Client: The target is RNA polymerase sigma factor YlaC from Pirellulaceae: MEDSATPAWIDAAIEQYEAPLLRYAQHFVFDLESARDVVQDTFLKLCKQSENEMRPKLAKWLFTVCRNRAIDVCRKESRMKVAPEDQISDQLVARADDSMNPMLAIEKVETAEGLLQHVSRLPDQQQEVLRLKFQGGLTYREIAEVTGLSSSHIGVILHTAITKLRQRMVPE

The starting minibinder is: MTYKEILEKIYKSFKEFVESEEDDPMKMSKYNFLLRIALYMSVEESERTGEDFGVEEFYELYQKMKEKMAERAERKLAARR

The predicted pose of the binder on its target:
Amino acid sequence: MEDSATPAWIDAAIEQYEAPLLRYAQHFVFDLESARDVVQDTFLKLCKQSENEMRPKLAKWLFTVCRNRAIDVCRKESRMKVAPEDQISDQLVARADDSMNPMLAIEKVETAEGLLQHVSRLPDQQQEVLRLKFQGGLTYREIAEVTGLSSSHIGVILHTAITKLRQRMVPE
Amino acid sequence: MTYKEILEKIYKSFKEFVESEEDDPMKMSKYNFLLRIALYMSVEESERTGEDFGVEEFYELYQKMKEKMAERAERKLAARR
Repeated sequence: MEDSATPAWIDAAIEQYEAPLLRYAQHFVFDLESARDVVQDTFLKLCKQSENEMRPKLAKWLFTVCRNRAIDVCRKESRMKVAPEDQISDQLVARADDSMNPMLAIEKVETAEGLLQHVSRLPDQQQEVLRLKFQGGLTYREIAEVTGLSSSHIGVILHTAITKLRQRMVPE
Repeated sequence: MTYKEILEKIYKSFKEFVESEEDDPMKMSKYNFLLRIALYMSVEESERTGEDFGVEEFYELYQKMKEKMAERAERKLAARR
């Protein structure tokens, strides 16, 4: 028997969630090594938590922490491509405009950025389900587990979200 | 502008990004997310109406986006050496 200090509930969480968290992280960081680092950091943070506090929200907490860490890794990699002097210049341009065309004043409904704006205006629950499915690559069952909703309810939320996007993108 | 015309212009916007040399991981994650939504929208509308809303074109573009992401991951691993 190993004289390990790893609590049994942490080992159980790793067994249950490591694989889906790896798939989730890969949609943000794209390579397996970075995804493994993100997931390892996530479980290290779990080790600092109380089992009783985590029991009712474990899946949601794990995926939230994993996502936040993966985004932090992405942001760090983005900054490492820009020299400090260039980074200052890029920040000034980005604050004036976040596109390749910095003086563009028109809201483009028919662009990727326009689609994002419409997604951002959806109710929070719809945005969360869209991000879990399409950003994170989770199945309906996995989304249901993270959100506490049924798989059929997830399908209704997705349909409602897509219908709202269609309605808002077509001028009346 | 019709919904079909809007989706066609959205497709062109995604194509510009996918075919570009841009490989910022935040932008790639954002565009992959949105392209999957657009593909889903094209499938749902094609099924609802019986008309083609560019499903095959969006699907092919999504496959190219995945290749772009894989190529970046390979370059990142090579650079660690």

Consultant: Every structure and effect here is predicted, and none rests on binding measurements.

Client: Say we engineer Glu45 to Ala into the binder. Predicted gain, loss, or no real change in binding?

Consultant: No real change, so the starting design remains our template. Glu45, on binder helix 2, gives up a salt bridge to target Arg166, but the binder's Glu44 forms one instead, which probably compensates.

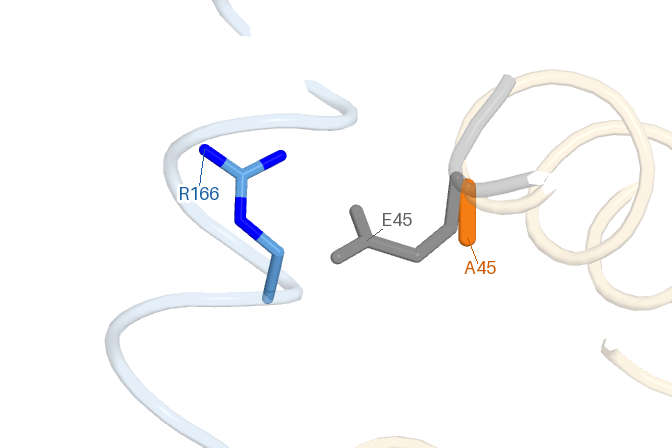
Glu45 to Ala beside target Arg166, with the old side chain gray, the new one orange and target residues blue. In every panel, a dashed line is a polar contact in that particular model; some don't hold up in repeat predictions, and the text doesn't count them.

Client: Is the predicted effect of Lys9 to Arg, Ser29 to Ala and Tyr40 to Phe on affinity positive, negative, or null?

Consultant: Null. Arg9 still lies against target Glu110, position 29 makes little contact either way, and Phe40 keeps the packing on target Phe134 and Ile162. The template stands.

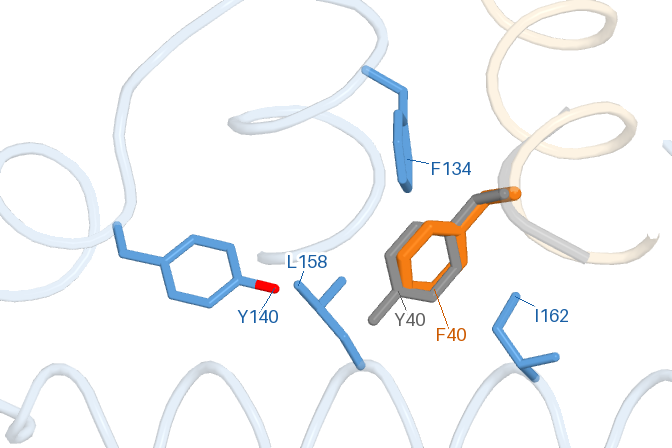
Tyr40 to Phe, with target Phe134, Tyr140, Leu158 and Ile162.

Client: Are Phe14 to Ser, Glu44 to Gly and Ala73 to Lys expected to increase affinity?

Consultant: No; a large decrease is expected. These positions lose their respective contacts with target Ala112, His159 and Asp31, and binder helix 1 loses hydrogen bonds to the target backbone. Glycine may also weaken helix 2, but the causes cannot be separated.

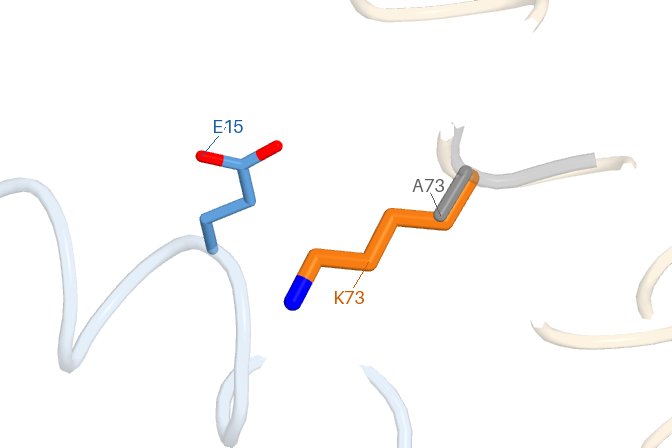
Ala73 to Lys near target Glu15, with the old binder laid onto the new pose.

Client: Say we introduce Phe14 to Tyr. Gain, loss, or no real change?

Consultant: No real change is predicted. The ring still rests on target Ala112. The pose shifts, costing helix 1 hydrogen bonds while bringing binder Met26 to target Ala19, Leu22 and Arg23, perhaps an even trade. We keep Phe14.

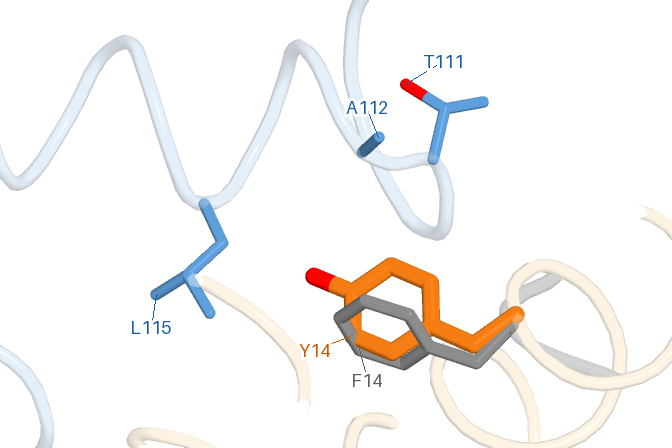
Phe14 to Tyr near target Thr111, Ala112 and Leu115, with the old binder laid onto the new pose.

Client: Is the modelled effect of Lys27 to Asp positive, negative, or null?

Consultant: Positive, and this variant becomes the template. Lys27, on helix 2, has no stable contact; Asp27 grazes target Arg23, where a negative charge plausibly fits better. Binder Met26 leaves target Cys74 for Ala19, Leu22 and Arg23, hydrogen bonding to the last through its backbone. The Tyr14 variant moves similarly without benefit, so that shift alone may not explain the gain.

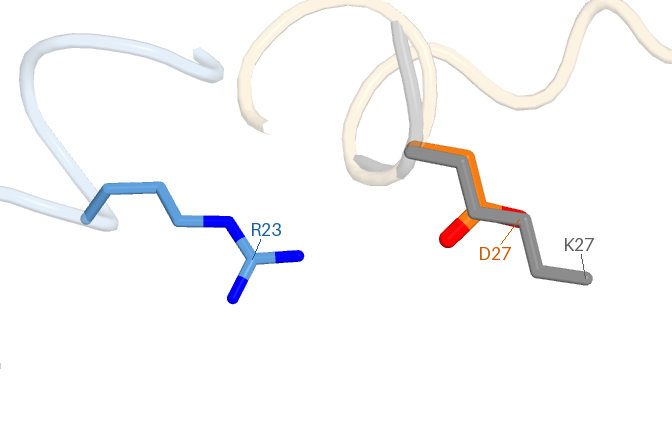
Lys27 to Asp beside target Arg23, with the old binder laid onto the new pose.

Client: Is Arg36 to Met expected to increase affinity?

Consultant: No; no change is expected. Met36 keeps the packing on target Phe134 but loses the hydrogen bond to its backbone, suggesting that the bond is dispensable.

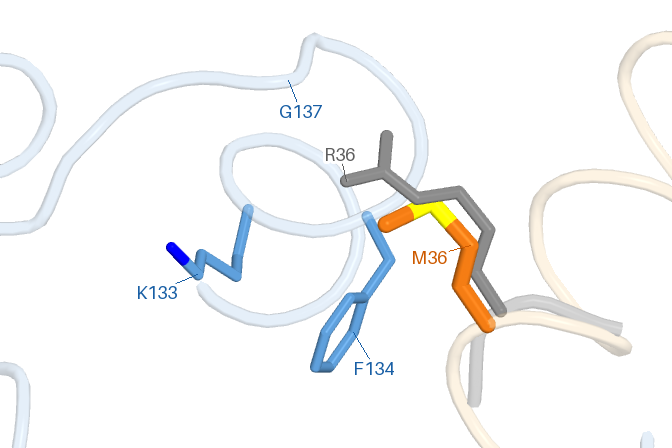
Arg36 to Met, with target Lys133, Phe134 and Gly137.

Client: Say we put in Phe33 to Leu. What happens to predicted binding?

Consultant: A loss. Phe33, on helix 2, sits among target Val119, Leu130, Arg131, Phe134 and Gln135. Leucine no longer reaches Val119 or Leu130, so it probably underfills this largely nonpolar pocket. Phe33 stays.

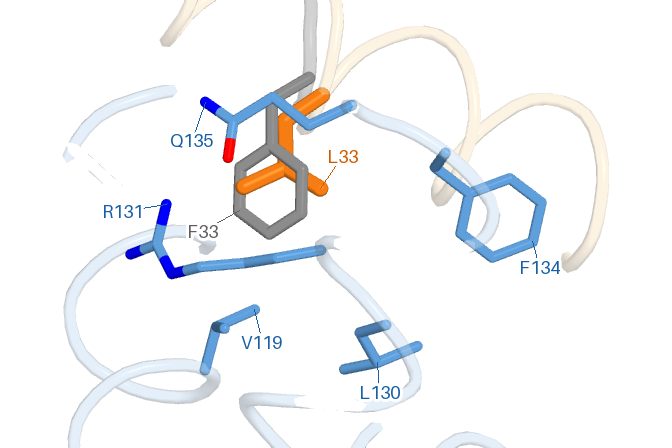
Phe33 to Leu, with target Val119, Leu130, Arg131, Phe134 and Gln135.

Client: Is the computed effect of Met26 to Trp positive, negative, or null?

Consultant: Null. Tryptophan trades target Ala19 for Gln26 while keeping Leu22, Arg23 and the backbone hydrogen bond. There seems to be room for bulk, but no reward for it.

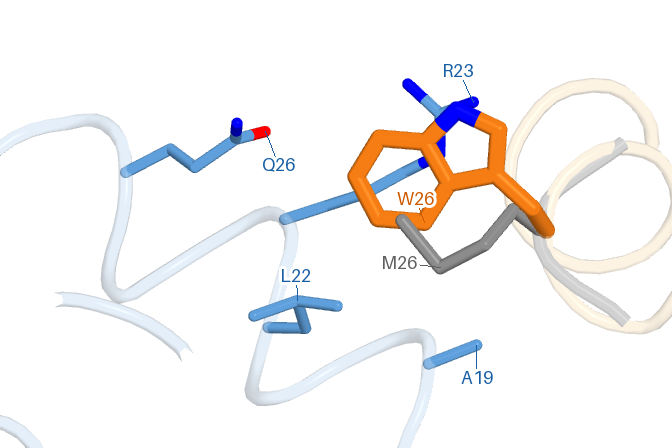
Met26 to Trp, with target Ala19, Leu22, Arg23 and Gln26.

Client: Are Pro25 to Ala, Tyr59 to Glu and Glu60 to Lys expected to increase affinity?

Consultant: Yes, an increase is expected, and all three enter the template. The contacts do not explain it: position 25 only brushes target Ala19 either way, and positions 59 and 60, on helix 3, have no steady partner on the target. An effect on the binder's own fold is possible.

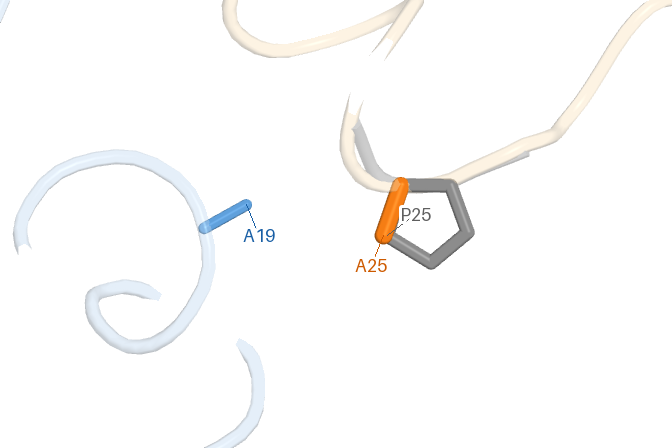
Pro25 to Ala beside target Ala19.

Client: Say we make Tyr40 to Phe by itself. Gain, loss, or no real change?

Consultant: No real change is predicted. The ring holds on to target Phe134 and Ile162 but loses Leu158. The hydroxyl appears optional, though the template retains it.

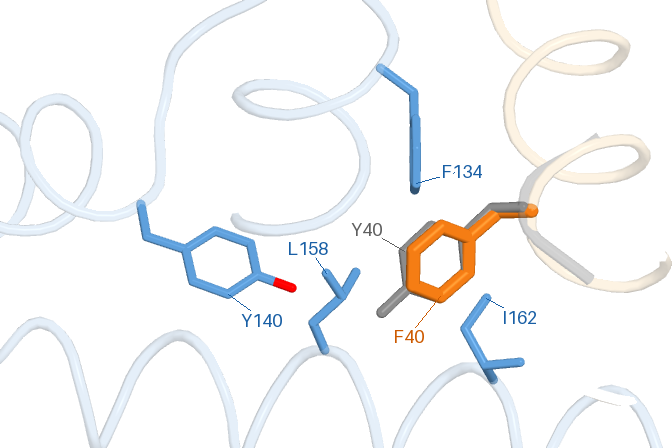
Tyr40 to Phe, with target Phe134, Tyr140, Leu158 and Ile162.

Client: Is the predicted effect of Phe33 to Leu, Ile37 to Arg and Arg48 to Ala positive, negative, or null?

Consultant: Strongly negative, with no reliable pose to read contacts from. Leu33 alone costs less, so the others probably contribute. Arg37 would put a charge where isoleucine packs on target Phe134. Removing Arg48 should ease repulsion from target Arg166, but any benefit is hidden.

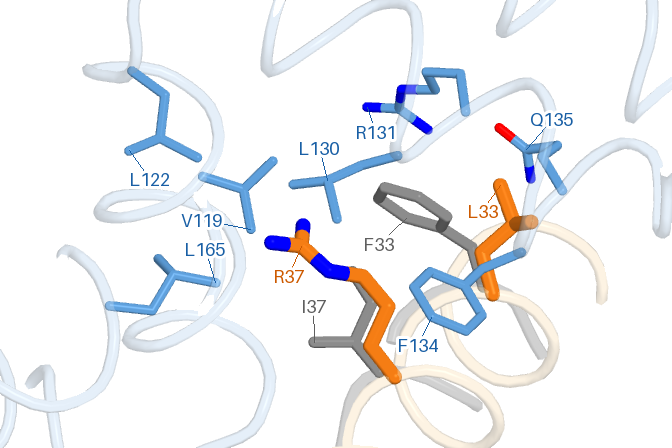
Phe33 to Leu and Ile37 to Arg near target Val119, Leu130 and Phe134, with the variant laid onto the template's pose.

Client: Are Leu7 to Tyr, Phe33 to Leu and Lys76 to His expected to increase affinity?

Consultant: No; a decrease is expected. Tyr7 packs on target Met169, which leucine only skims, and His76 stays against target Glu15. Leu33 again misses target Val119 and Leu130, and its solo result makes it the likely cause.

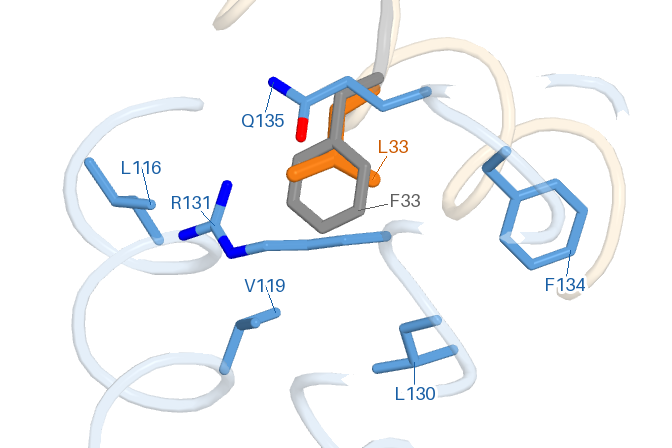
Phe33 to Leu, with target Leu116, Val119, Leu130, Arg131, Phe134 and Gln135.

Client: Say we engineer in Ile6 to Val. What is the forecast for binding?

Consultant: No real change. The shorter side chain on helix 1 loses target Val109 but keeps Met169, which apparently suffices. Ile6 stays.

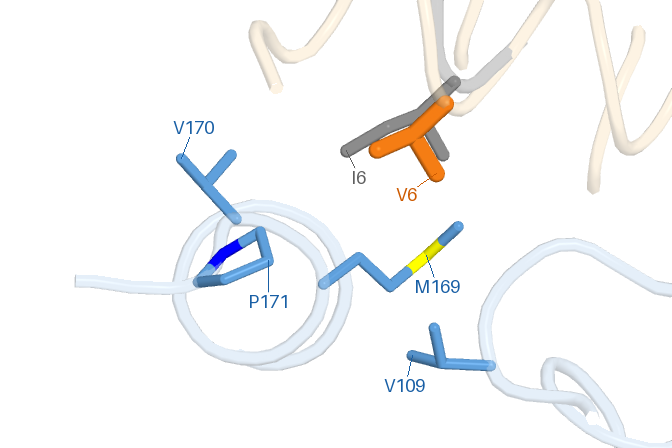
Ile6 to Val, with target Val109, Met169, Val170 and Pro171.

Client: Is the modelled effect of Tyr3 to Trp, Met26 to Tyr and Met41 to Tyr positive, negative, or null?

Consultant: Negative. Trp3 keeps the same partners, and Tyr26 adds a hydrogen bond to target Gln26. Tyr41 bonds to the target backbone at Ile162 and Arg166 but loses Met169. Flexible methionine may suit that nonpolar patch better, although this variant does not isolate it.

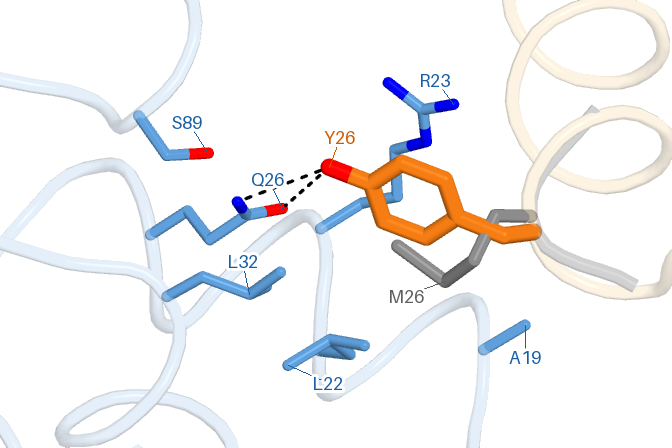
Met26 to Tyr, with target Ala19, Leu22, Arg23 and Gln26.

Client: Are Tyr3 to Asp, Phe33 to Gln and Ala73 to Arg expected to increase affinity?

Consultant: No; a large decrease is expected. Asp3 loses most of the ring's contact with target Arg166, Met169 and Val170. Gln33 hydrogen bonds to target Arg23 and keeps only Gln135 from the pocket. Arg73 gains packing on target Glu15 and Gln16, which presumably cannot offset the missing aromatic rings.

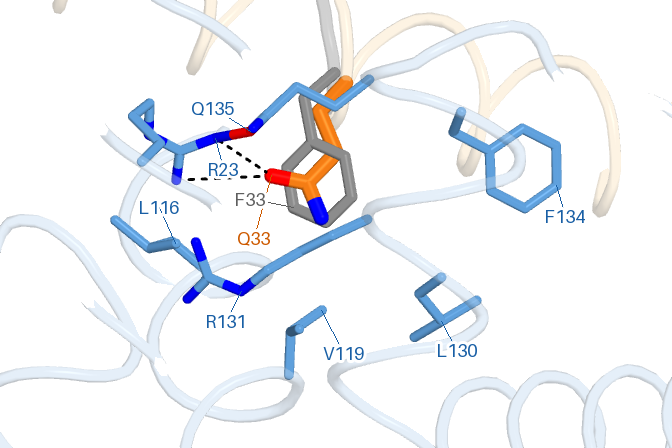
Phe33 to Gln, with target Arg23, Val119, Leu130, Phe134 and Gln135.

Client: Say we swap Tyr3 to Phe. Predicted gain, loss, or no real change?

Consultant: No real change. Phenylalanine covers the same target residues, Arg166, Met169 and Val170, so the ring seems to do the work. The template keeps tyrosine.

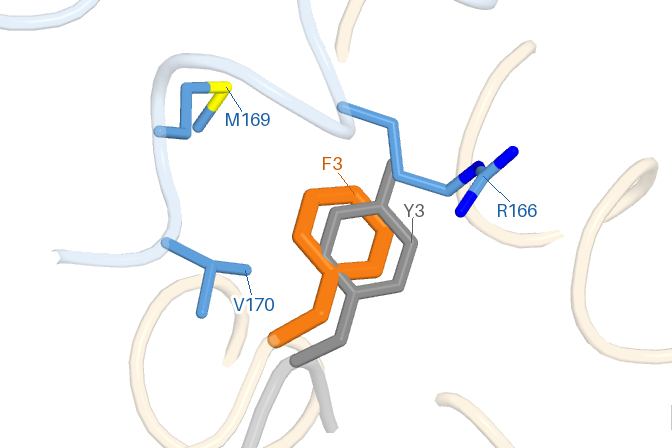
Tyr3 to Phe, with target Arg166, Met169 and Val170.

Client: Is the computed effect of Phe33 to Ser, Leu34 to Ile and Arg80 to Asn positive, negative, or null?

Consultant: Strongly negative. Ser33 loses target Val119, Leu130 and Arg131, Ile34 loses target Ala112, and Asn80 gives up a salt bridge with target Asp11. An emptied pocket fits the other results at position 33, but all three may contribute.

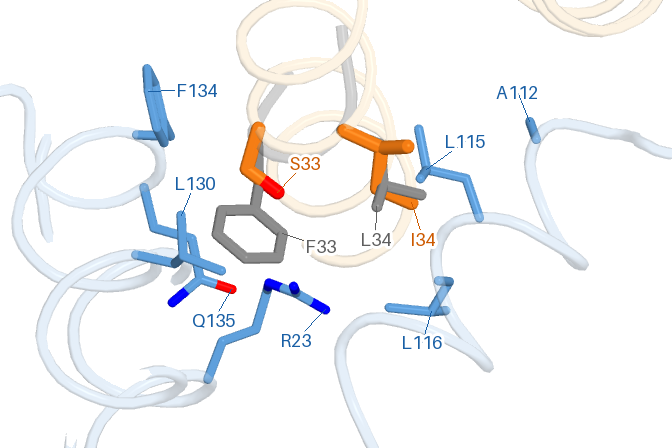
Phe33 to Ser and Leu34 to Ile, with target Ala112, Leu115, Leu116, Leu130 and Phe134.

Client: Are Met26 to Trp, Ser29 to Phe and Met41 to Glu expected to increase affinity?

Consultant: No; a large decrease is expected, and no dependable pose emerges. Trp26 alone is tolerated, which points to the others. Phe29 would forfeit serine's side-chain hydrogen bond to target Gln135 and might crowd target Ala19. Glu41 would place a charge against target Ile162, Leu165 and Met169.

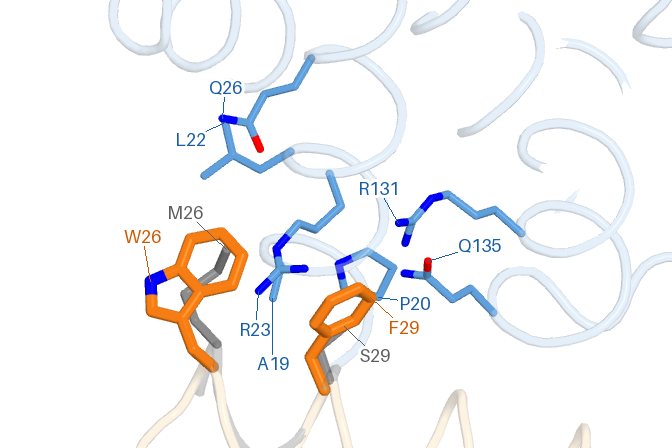
Ser29 to Phe and Met26 to Trp, with target Ala19, Leu22, Arg23, Gln26 and Gln135.

Client: Which design comes out best?

Consultant: The template carrying Pro25 to Ala, Lys27 to Asp, Tyr59 to Glu and Glu60 to Lys, predicted to bind better than the start, with a confidently modelled interface: MTYKEILEKIYKSFKEFVESEEDDAMDMSKYNFLLRIALYMSVEESERTGEDFGVEEFEKLYQKMKEKMAERAERKLAARR

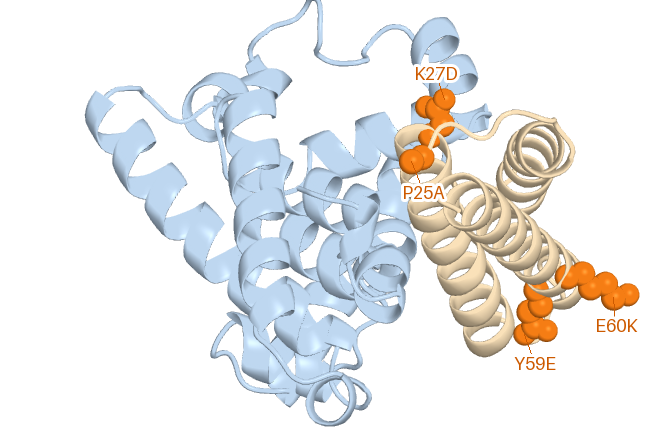
The final complex, target pale blue and binder pale orange, with side chains that differ from the start as orange spheres.

Client: What does this target want from a binder?

Consultant: The predictions favor a largely nonpolar face on helix 2. The clearest preference is Phe33, reaching target Val119 and Leu130. Around it, binder Leu34 covers target Ala112, Leu115 and Leu116; Ile37 and an aromatic residue at 40 meet target Phe134; and Met41 lies on target Ile162, Leu165 and Met169. On helix 1, Phe or Tyr serves at positions 3 and 14.

At the edges, they favor Asp over Lys at 27, near target Arg23. Binder Ser29 bonds to target Gln135, and Arg72 and Arg80 pair with target Glu15 and Asp11, though none is tested alone. Positions 6, 26, 36 and 45 allow some latitude.

They disfavor smaller or polar residues at 33. On the weaker evidence of combined substitutions, they also argue against charges at 37 or 41, tyrosine at 41, bulk at 29, and losing the rings at 3 or 14.